User: The target is the phosphatase-like domain of a bacterial beta-lactamase hydrolase-like protein.

Target sequence: MKKVTGCFYVSSQIDVGSVRLAKEQGFDQIICNRPNNEENDQVDYEVIEAEAIDQGLEFNFVPICSGNINLEAIQKTRQLLSEKKKTLAYCRTGTRCITLWACAKASCKCPDKILENVRDAGYNLDYLREFLIDLKPTS

Starting minibinder: GSQREKAIKKILKEMIDRLKVMIKKSTSPETIKLAKELVSAAEKFIKSGDEKDKKELIEMLKKFPEENKNSDVYYLVIRAIQALQD

The predicted pose of the binder on its target:
Amino acid sequence: MKKVTGCFYVSSQIDVGSVRLAKEQGFDQIICNRPNNEENDQVDYEVIEAEAIDQGLEFNFVPICSGNINLEAIQKTRQLLSEKKKTLAYCRTGTRCITLWACAKASCKCPDKILENVRDAGYNLDYLREFLIDLKPTS
Amino acid sequence: GSQREKAIKKILKEMIDRLKVMIKKSTSPETIKLAKELVSAAEKFIKSGDEKDKKELIEMLKKFPEENKNSDVYYLVIRAIQALQD
Repeated sequence: MKKVTGCFYVSSQIDVGSVRLAKEQGFDQIICNRPNNEENDQVDYEVIEAEAIDQGLEFNFVPICSGNINLEAIQKTRQLLSEKKKTLAYCRTGTRCITLWACAKASCKCPDKILENVRDAGYNLDYLREFLIDLKPTS
Repeated sequence: GSQREKAIKKILKEMIDRLKVMIKKSTSPETIKLAKELVSAAEKFIKSGDEKDKKELIEMLKKFPEENKNSDVYYLVIRAIQALQD
């Protein structure tokens, strides 16, 4: 798990053990950004969803294929994020998850601060700086 | 996975097509040179599938001029980098 903020973490593919650990660590929500069947031996999202429900965690499936960041997924991610709801998002490497987070935060957070949080989490989205500036409505 | 690989190739092929249009229409020698280099690097990675070629393509895509941010190619470049780093 990689900390992006106090309320948002990203991860590569998780298993049911990671869901139990997330509950113990005070997470409230799991977001899956990974479609089923990307790789052999990939845990289906339904297995993770079932464990999340058993642990009393909210589960949301917001799948995107690699390179398919889009306004619908960004808007859905924005709706699901809250400072009062500690969230773990996962995909193949965490890259799709943190990209959606960055785009979702662009309407309310300085792009340079967003990119700093991303770097501190061990990712690099500096190439998105101008894109994040332009994600404001009507511009 | 074949789904992820298919998505990457589709993005790169669309990007190549748009870059070729840019090469034909641009009057900027710098823009033409960069676009040709990107086409060559993308075609090389599509053919080889090698990690070295992928890393070279990513680095070259990141140099895409910010002043081109309003073009169709800019959005495809962003998507290509995201897909390749995933």

All structures and effects discussed here come from a structural model and remain unverified predictions.

The first trial is R4Y/V21K/I78L. Binder R4 lies against the target's like-charged R92, V21 has no steady contact, and I78 packs on target Y127 and L128. What happens?

Model: The combination is expected to enhance affinity and becomes the parent sequence. Y4 rests on target S66 and R92, L78 additionally reaches F131, and K21 makes no lasting contact. Less charge repulsion and fuller hydrophobic packing may both help.

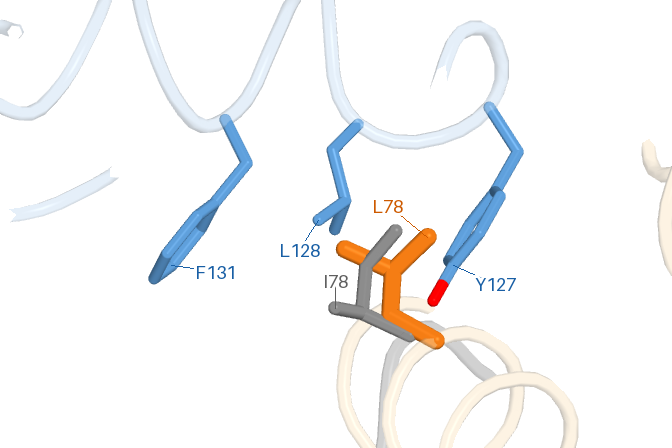
I78L beside target Y127, L128 and F131, with the old side chain gray, the new one orange and target residues blue. Dashes in these pictures mark polar contacts in a single prediction; the text goes by what most predictions agree on, which may be fewer bonds.

User: Next is I11L/R79I/A83N. I11 and R79 touch target G67, R79 also hydrogen-bonds to its backbone, and A83 sits against target S66.

Model: This is expected to reduce affinity sharply, so the parent sequence stays. The model cannot place the variant reliably. Branched or larger side chains might fit poorly against this target loop, but no single substitution can be blamed.

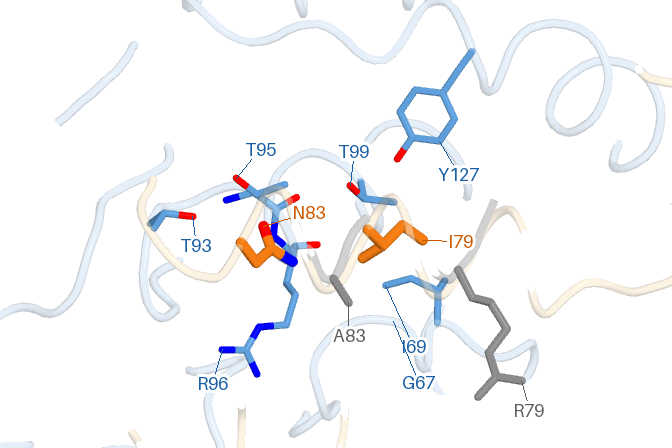
R79I and A83N overlaid on the parent's pose, near target G67, I69 and R96.

User: What about S2G/Y4R/D86N? S2 hydrogen-bonds to the backbone of target E38, and Y4 contacts S66 and R92. D86 forms a salt bridge with target R96 and hydrogen bonds with S66, T93 and R92.

Model: A large reduction in affinity is expected, and the variant is dropped. G2 loses its contact and R4 again faces target R92. N86 still touches R96, but without the salt bridge or the bonds to S66 and T93. Adding positive charge and removing negative charge probably both suit these arginines poorly.

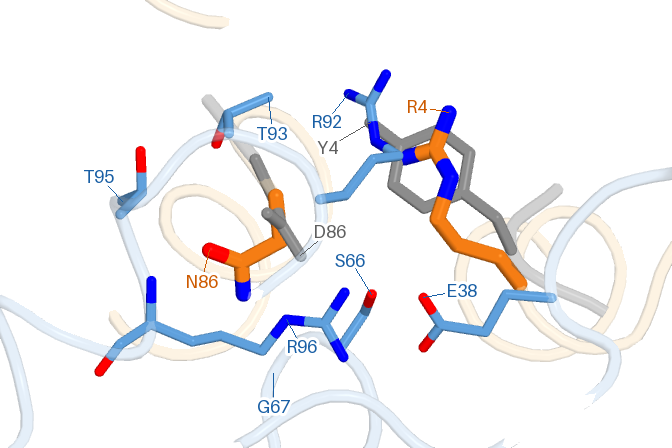
D86N and Y4R with target S66, R92, T93 and R96.

User: In Y74H/R79S/I81S, Y74 grazes target E130 and F131, R79 bonds to the G67 backbone, and I81 packs on Y127. How does it fare?

Model: It is expected to reduce affinity greatly and is not kept. No dependable binding arrangement emerges. Serine at 81 would offer little nonpolar surface to the target's Y127 ring, though that is only one possible cause.

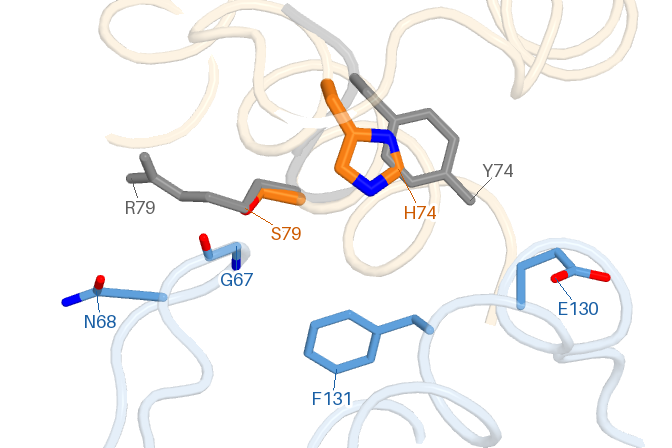
R79S and Y74H superimposed on the parent's pose, near target G67, N68, E130 and F131.

User: And Q85L/D86I? Q85 only brushes target T93, T95, N124 and Y127, while D86 has its hydrogen bonds and the salt bridge to R96.

Model: Affinity is expected to fall steeply, leaving the parent sequence in place. The modelled complex is too uncertain to read. Isoleucine cannot reproduce the carboxylate's polar interactions, and both variants that replace D86 fare badly, which suggests this aspartate is an anchor.

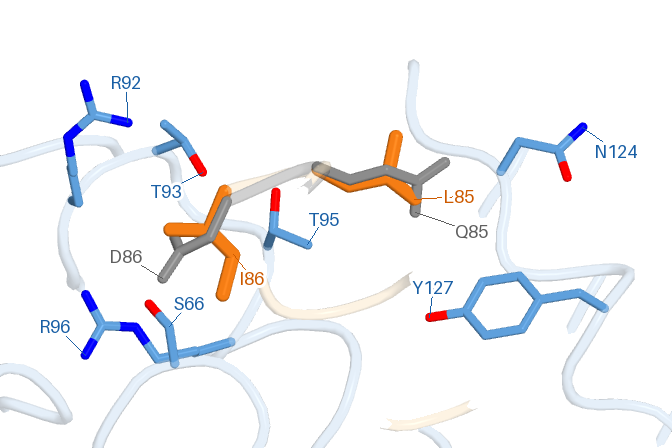
D86I and Q85L overlaid on the parent's pose, near target S66, R96 and Y127.

User: Now E66D/L78R. Binder E66 is close to the like-charged target E130, and L78 lies on target Y127, L128 and F131.

Model: The pair is expected to reduce affinity substantially and is set aside. D66 hardly reaches E130. R78 keeps Y127 and F131 but loses L128, and the binder's I11 contact and Q82 hydrogen bond with target G67 disappear. A charged group is probably unwelcome on this hydrophobic patch.

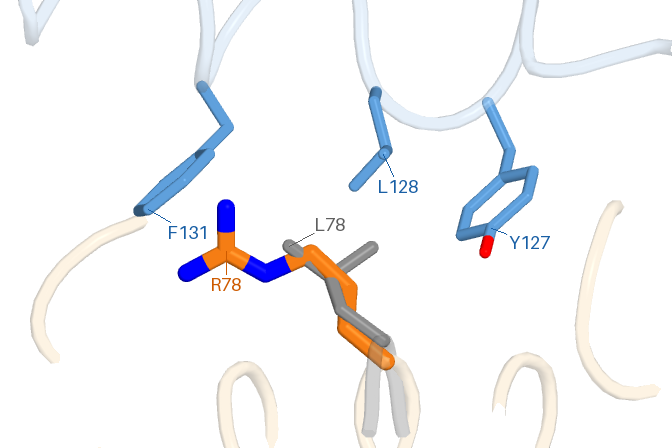
L78R with target Y127, L128 and F131.

User: What does E66R/Q82N do? E66 again starts near target E130, and Q82 hydrogen-bonds to the backbone of target G67.

Model: It is expected to enhance affinity, giving a new parent sequence. R66 touches E130 without the charge conflict. N82 packs on target G67 and I69 and hydrogen-bonds to T99 and Y127, while binder Q85 also gains a bond to Y127. The shorter amide seems to fit between the target's loop and helices, although the charge reversal may contribute too.

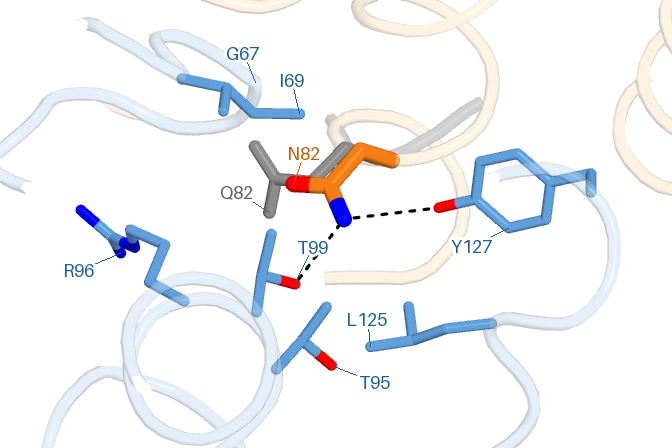
Q82N among target G67, I69, T99 and Y127.

User: Then comes Y74R/N82Q. Y74 is at the edge of target E130, and N82 bonds to target T99 and Y127.

Model: These substitutions are expected to reduce affinity, so neither is adopted here. R74 forms a salt bridge with target D134, but Q82 returns to the G67 backbone, giving up T99 and Y127. Binder Q85 loses its bond to Y127 as well. Those losses may outweigh the new ion pair.

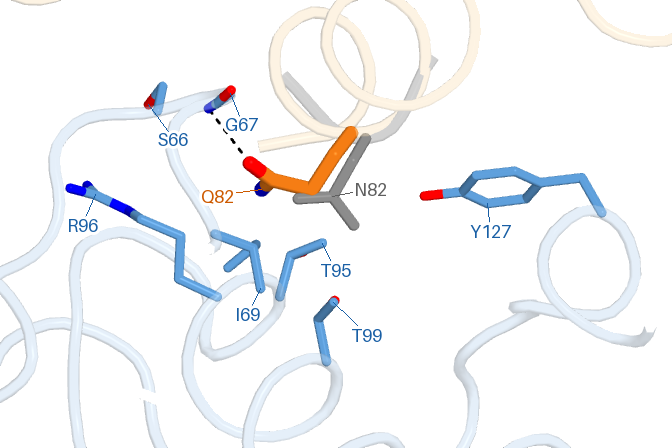
N82Q with target G67, I69, T99 and Y127.

User: How about Y4H/R79A? Y4 packs on target R92 and shares a backbone hydrogen bond with E38. R79 touches and bonds to target G67.

Model: Affinity is expected to stay about level, and the parent sequence is retained. H4 keeps the R92 contact and hydrogen-bonds to target S66, while A79 scarcely meets G67. The R79 bond therefore looks dispensable here, unless the histidine compensates for it.

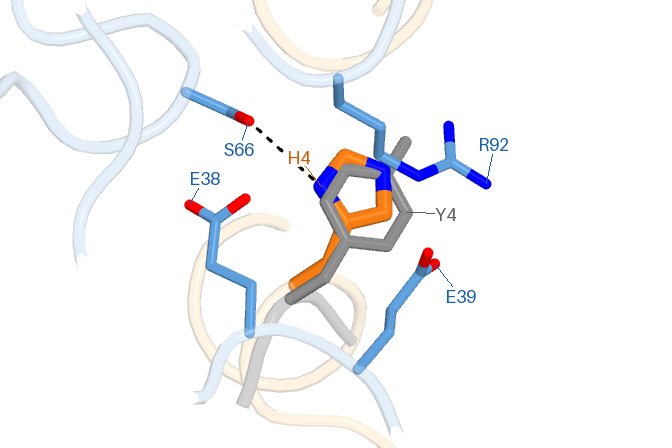
Y4H near target E38, E39, S66 and R92.

User: Next, Y4F/F45Y/Q85K. Y4 contacts target E38 and R92, F45 has no stable target contact, and Q85 hydrogen-bonds to target Y127.

Model: The set is expected to reduce affinity and is discarded. F4 lies on target S66 and R92 without the E38 backbone bond, Y45 still makes no steady contact, and K85 only packs on Y127. The lost bonds may matter, as may a positive charge in the region of target R96.

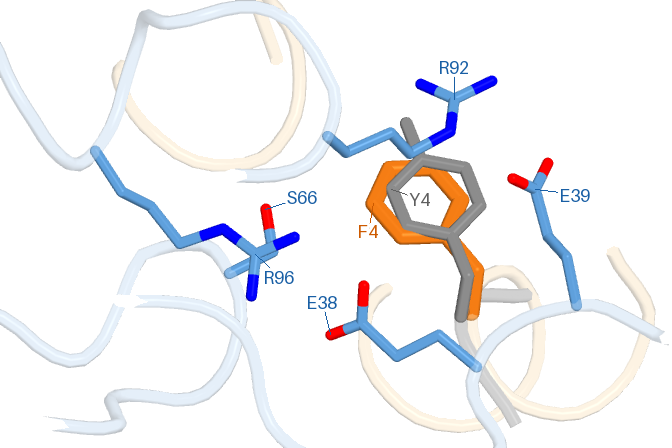
Y4F near target E38, S66, R92 and R96.

User: What of S2G/N82D? S2 lightly touches target E38 and E39, and N82 links target T99 and Y127.

Model: A major drop in affinity is expected, so the parent sequence stands. D82 bonds to T99 and the G67 backbone but no longer to Y127. G2 has no steady contact, and binder Q3 and Y4 let go of target E38. Aspartate lacks the amide's hydrogen-bond donor, and glycine may loosen the start of the helix.

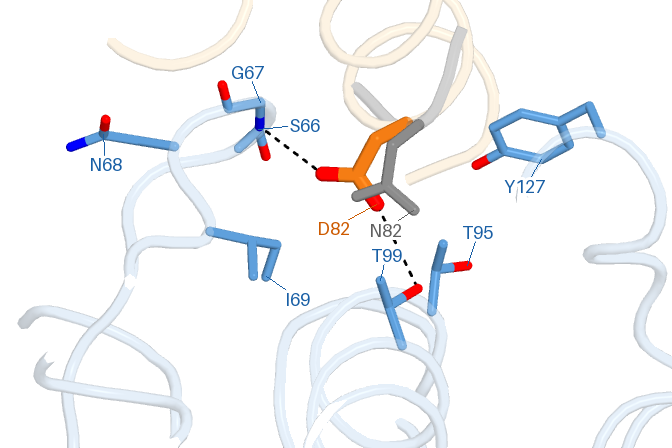
N82D with target G67, I69, T99 and Y127.

User: Consider Y4F/I81T/Q85L. Y4 meets target E38 and R92, I81 packs on target Y127, and Q85 hydrogen-bonds to that tyrosine.

Model: Little change in affinity is expected, and the substitutions are not carried forward. F4 keeps both E38 and R92, while T81 and L85 both rest on Y127. Nonpolar contact can apparently stand in for the bond at 85. Tolerance of Q85L here also points to D86I as the likelier problem in their earlier pairing.

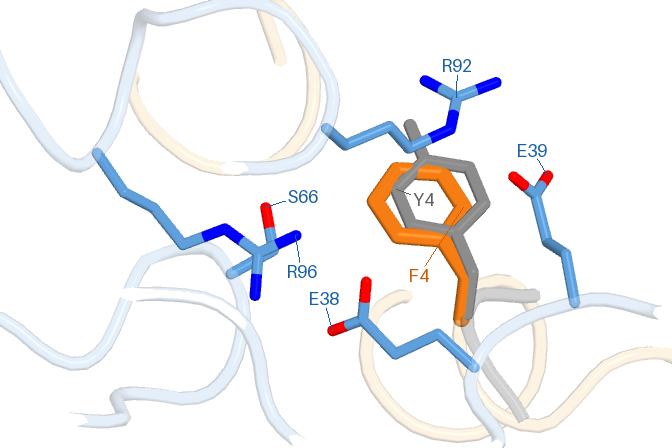
Y4F beside target E38, E39 and R92.

User: What about A7N/P65A/Y74R? Binder A7 and P65 have no consistent target contacts, and Y74 just reaches target E130.

Model: This trial is expected to enhance affinity and becomes the parent sequence. R74 and binder K69 both form salt bridges with E130, and Y4 gains a hydrogen bond to target R92. N7 grazes target C65, while A65 has no steady partner. Charge pairing is a plausible reason, now with N82 intact, though the other two substitutions could help indirectly.

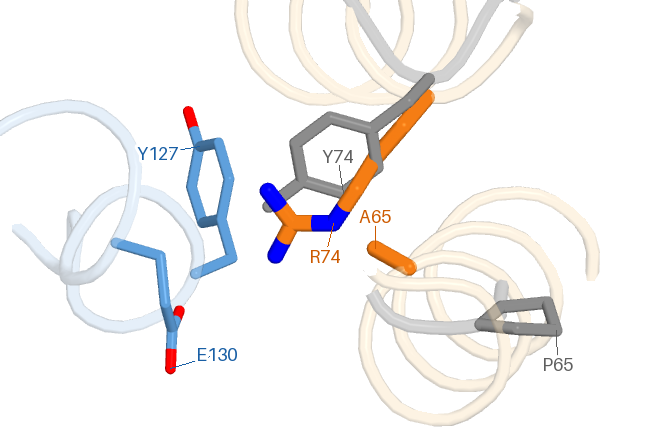
Y74R and P65A with target Y127 and E130.

User: Now Y4F/I81T/N82Q. Y4 contacts target E38 and E39 and bonds to R92, I81 lies on Y127, and N82 bonds to T99 and Y127.

Model: It is expected to reduce affinity markedly and is not kept. F4 touches only target S66 and R92, T81 stays on Y127, and Q82 bonds only to the G67 backbone. Binder R74 switches from E130 to D134. Y4F and I81T were tolerated in an earlier parent sequence, so N82Q is the leading suspect.

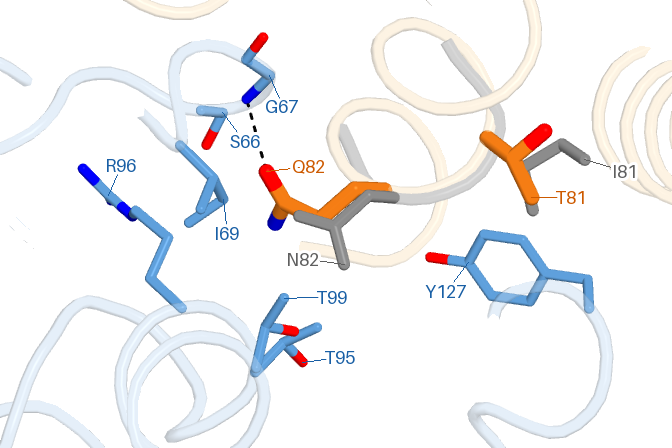
N82Q and I81T near target G67, T99 and Y127.

User: And Y4F/R79Q/N82Q? Y4 and N82 start with those same contacts, and R79 bonds to the target's G67 backbone.

Model: Reduced affinity is expected, so the parent sequence remains. F4 holds target E38 and R92 but loses the hydrogen bond to R92. Q79 and Q82 both bond to G67, and binder Q85 loses its bond to Y127. Extra bonding to the loop seems a poor replacement for N82's links to the helices.

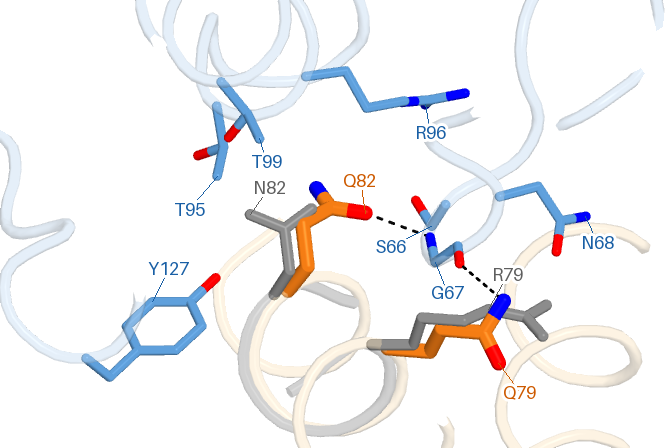
N82Q and R79Q near target G67, T99 and Y127.

User: How does Y4F/R66M/N82Q do? Y4 sits by target E38, E39 and R92, N82 bonds to T99 and Y127, and binder R66 now has no steady contact.

Model: This is expected to reduce affinity by a wide margin and is dropped. F4 retains only R92, M66 finds no partner, and Q82 lies along target S66, G67 and I69. The R74 salt bridge to target E130 also vanishes. Weakening at several sites probably adds up.

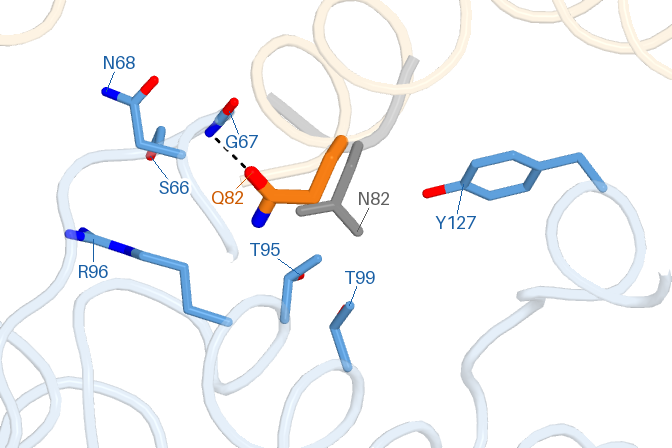
N82Q with target S66, G67, T99 and Y127.

User: Next is S2V/I81L. S2 touches target E39, and I81 packs on target Y127.

Model: The pair is expected to reduce affinity and is not adopted. L81 still contacts Y127, but V2 loses E39, and binder Y4 loses E39 and its bonds to target E38 and R92. Serine may help arrange the start of the helix, although I81L cannot be cleared.

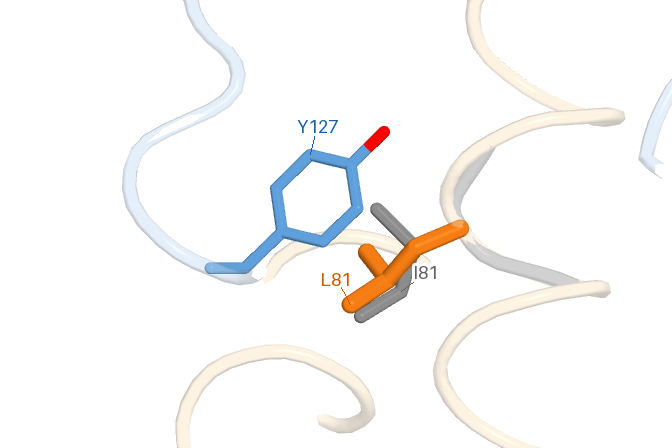
I81L against target Y127.

User: What about R79Q/N82Q? R79 bonds to target G67, and N82 to target T99 and Y127.

Model: A large loss of affinity is expected, and the parent sequence is unchanged. Both glutamines bond to G67, abandoning T99 and Y127, and binder Y4 loses its bonds to E38 and R92. The same pair does less badly with Y4F, so the tyrosine hydroxyl is not always an advantage. The contacts do not fully explain that difference.

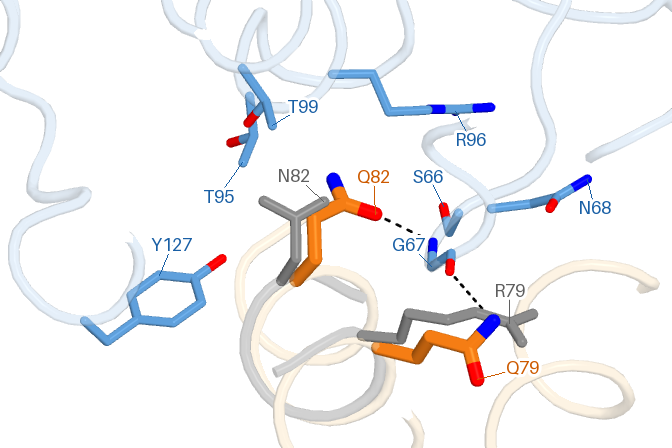
N82Q and R79Q beside target S66, G67, T99 and Y127.

User: Which design is best overall, and what does this target want?

Model: The best carries R4Y/A7N/V21K/P65A/E66R/Y74R/I78L/Q82N. It has a confidently modelled interface and is expected to have much higher affinity than the start.

Final sequence: GSQYEKNIKKILKEMIDRLKKMIKKSTSPETIKLAKELVSAAEKFIKSGDEKDKKELIEMLKKFARENKNSDVRYLVLRAINALQD

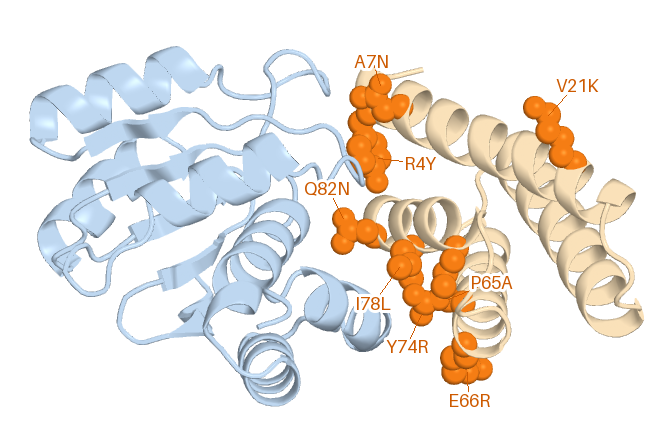
The final complex, with the target pale blue, the binder pale orange and side chains that differ from the start as orange spheres.

The predictions favor an interface carried mainly by the binder's fourth helix and C-terminus. They favor aspartate at 86 for target R96, S66 and T93, and asparagine at 82 to link target T99 and Y127. Binder L78, I81 and Y75 cover the hydrophobic patch of target Y127, L128 and F131, while K69 and R74 pair with target E130. At the N-terminus, an uncharged ring at 4 suits target R92, with serine at 2 beside E39.

There appears to be some freedom for alanine at 79, threonine at 81 and leucine at 85. Since substitutions always come in groups, individual effects remain inferences. With that caveat, the predictions argue against replacing D86 or S2, glutamine or aspartate at 82, arginine at 4 or 78, lysine at 85, and acidic residues facing target E130.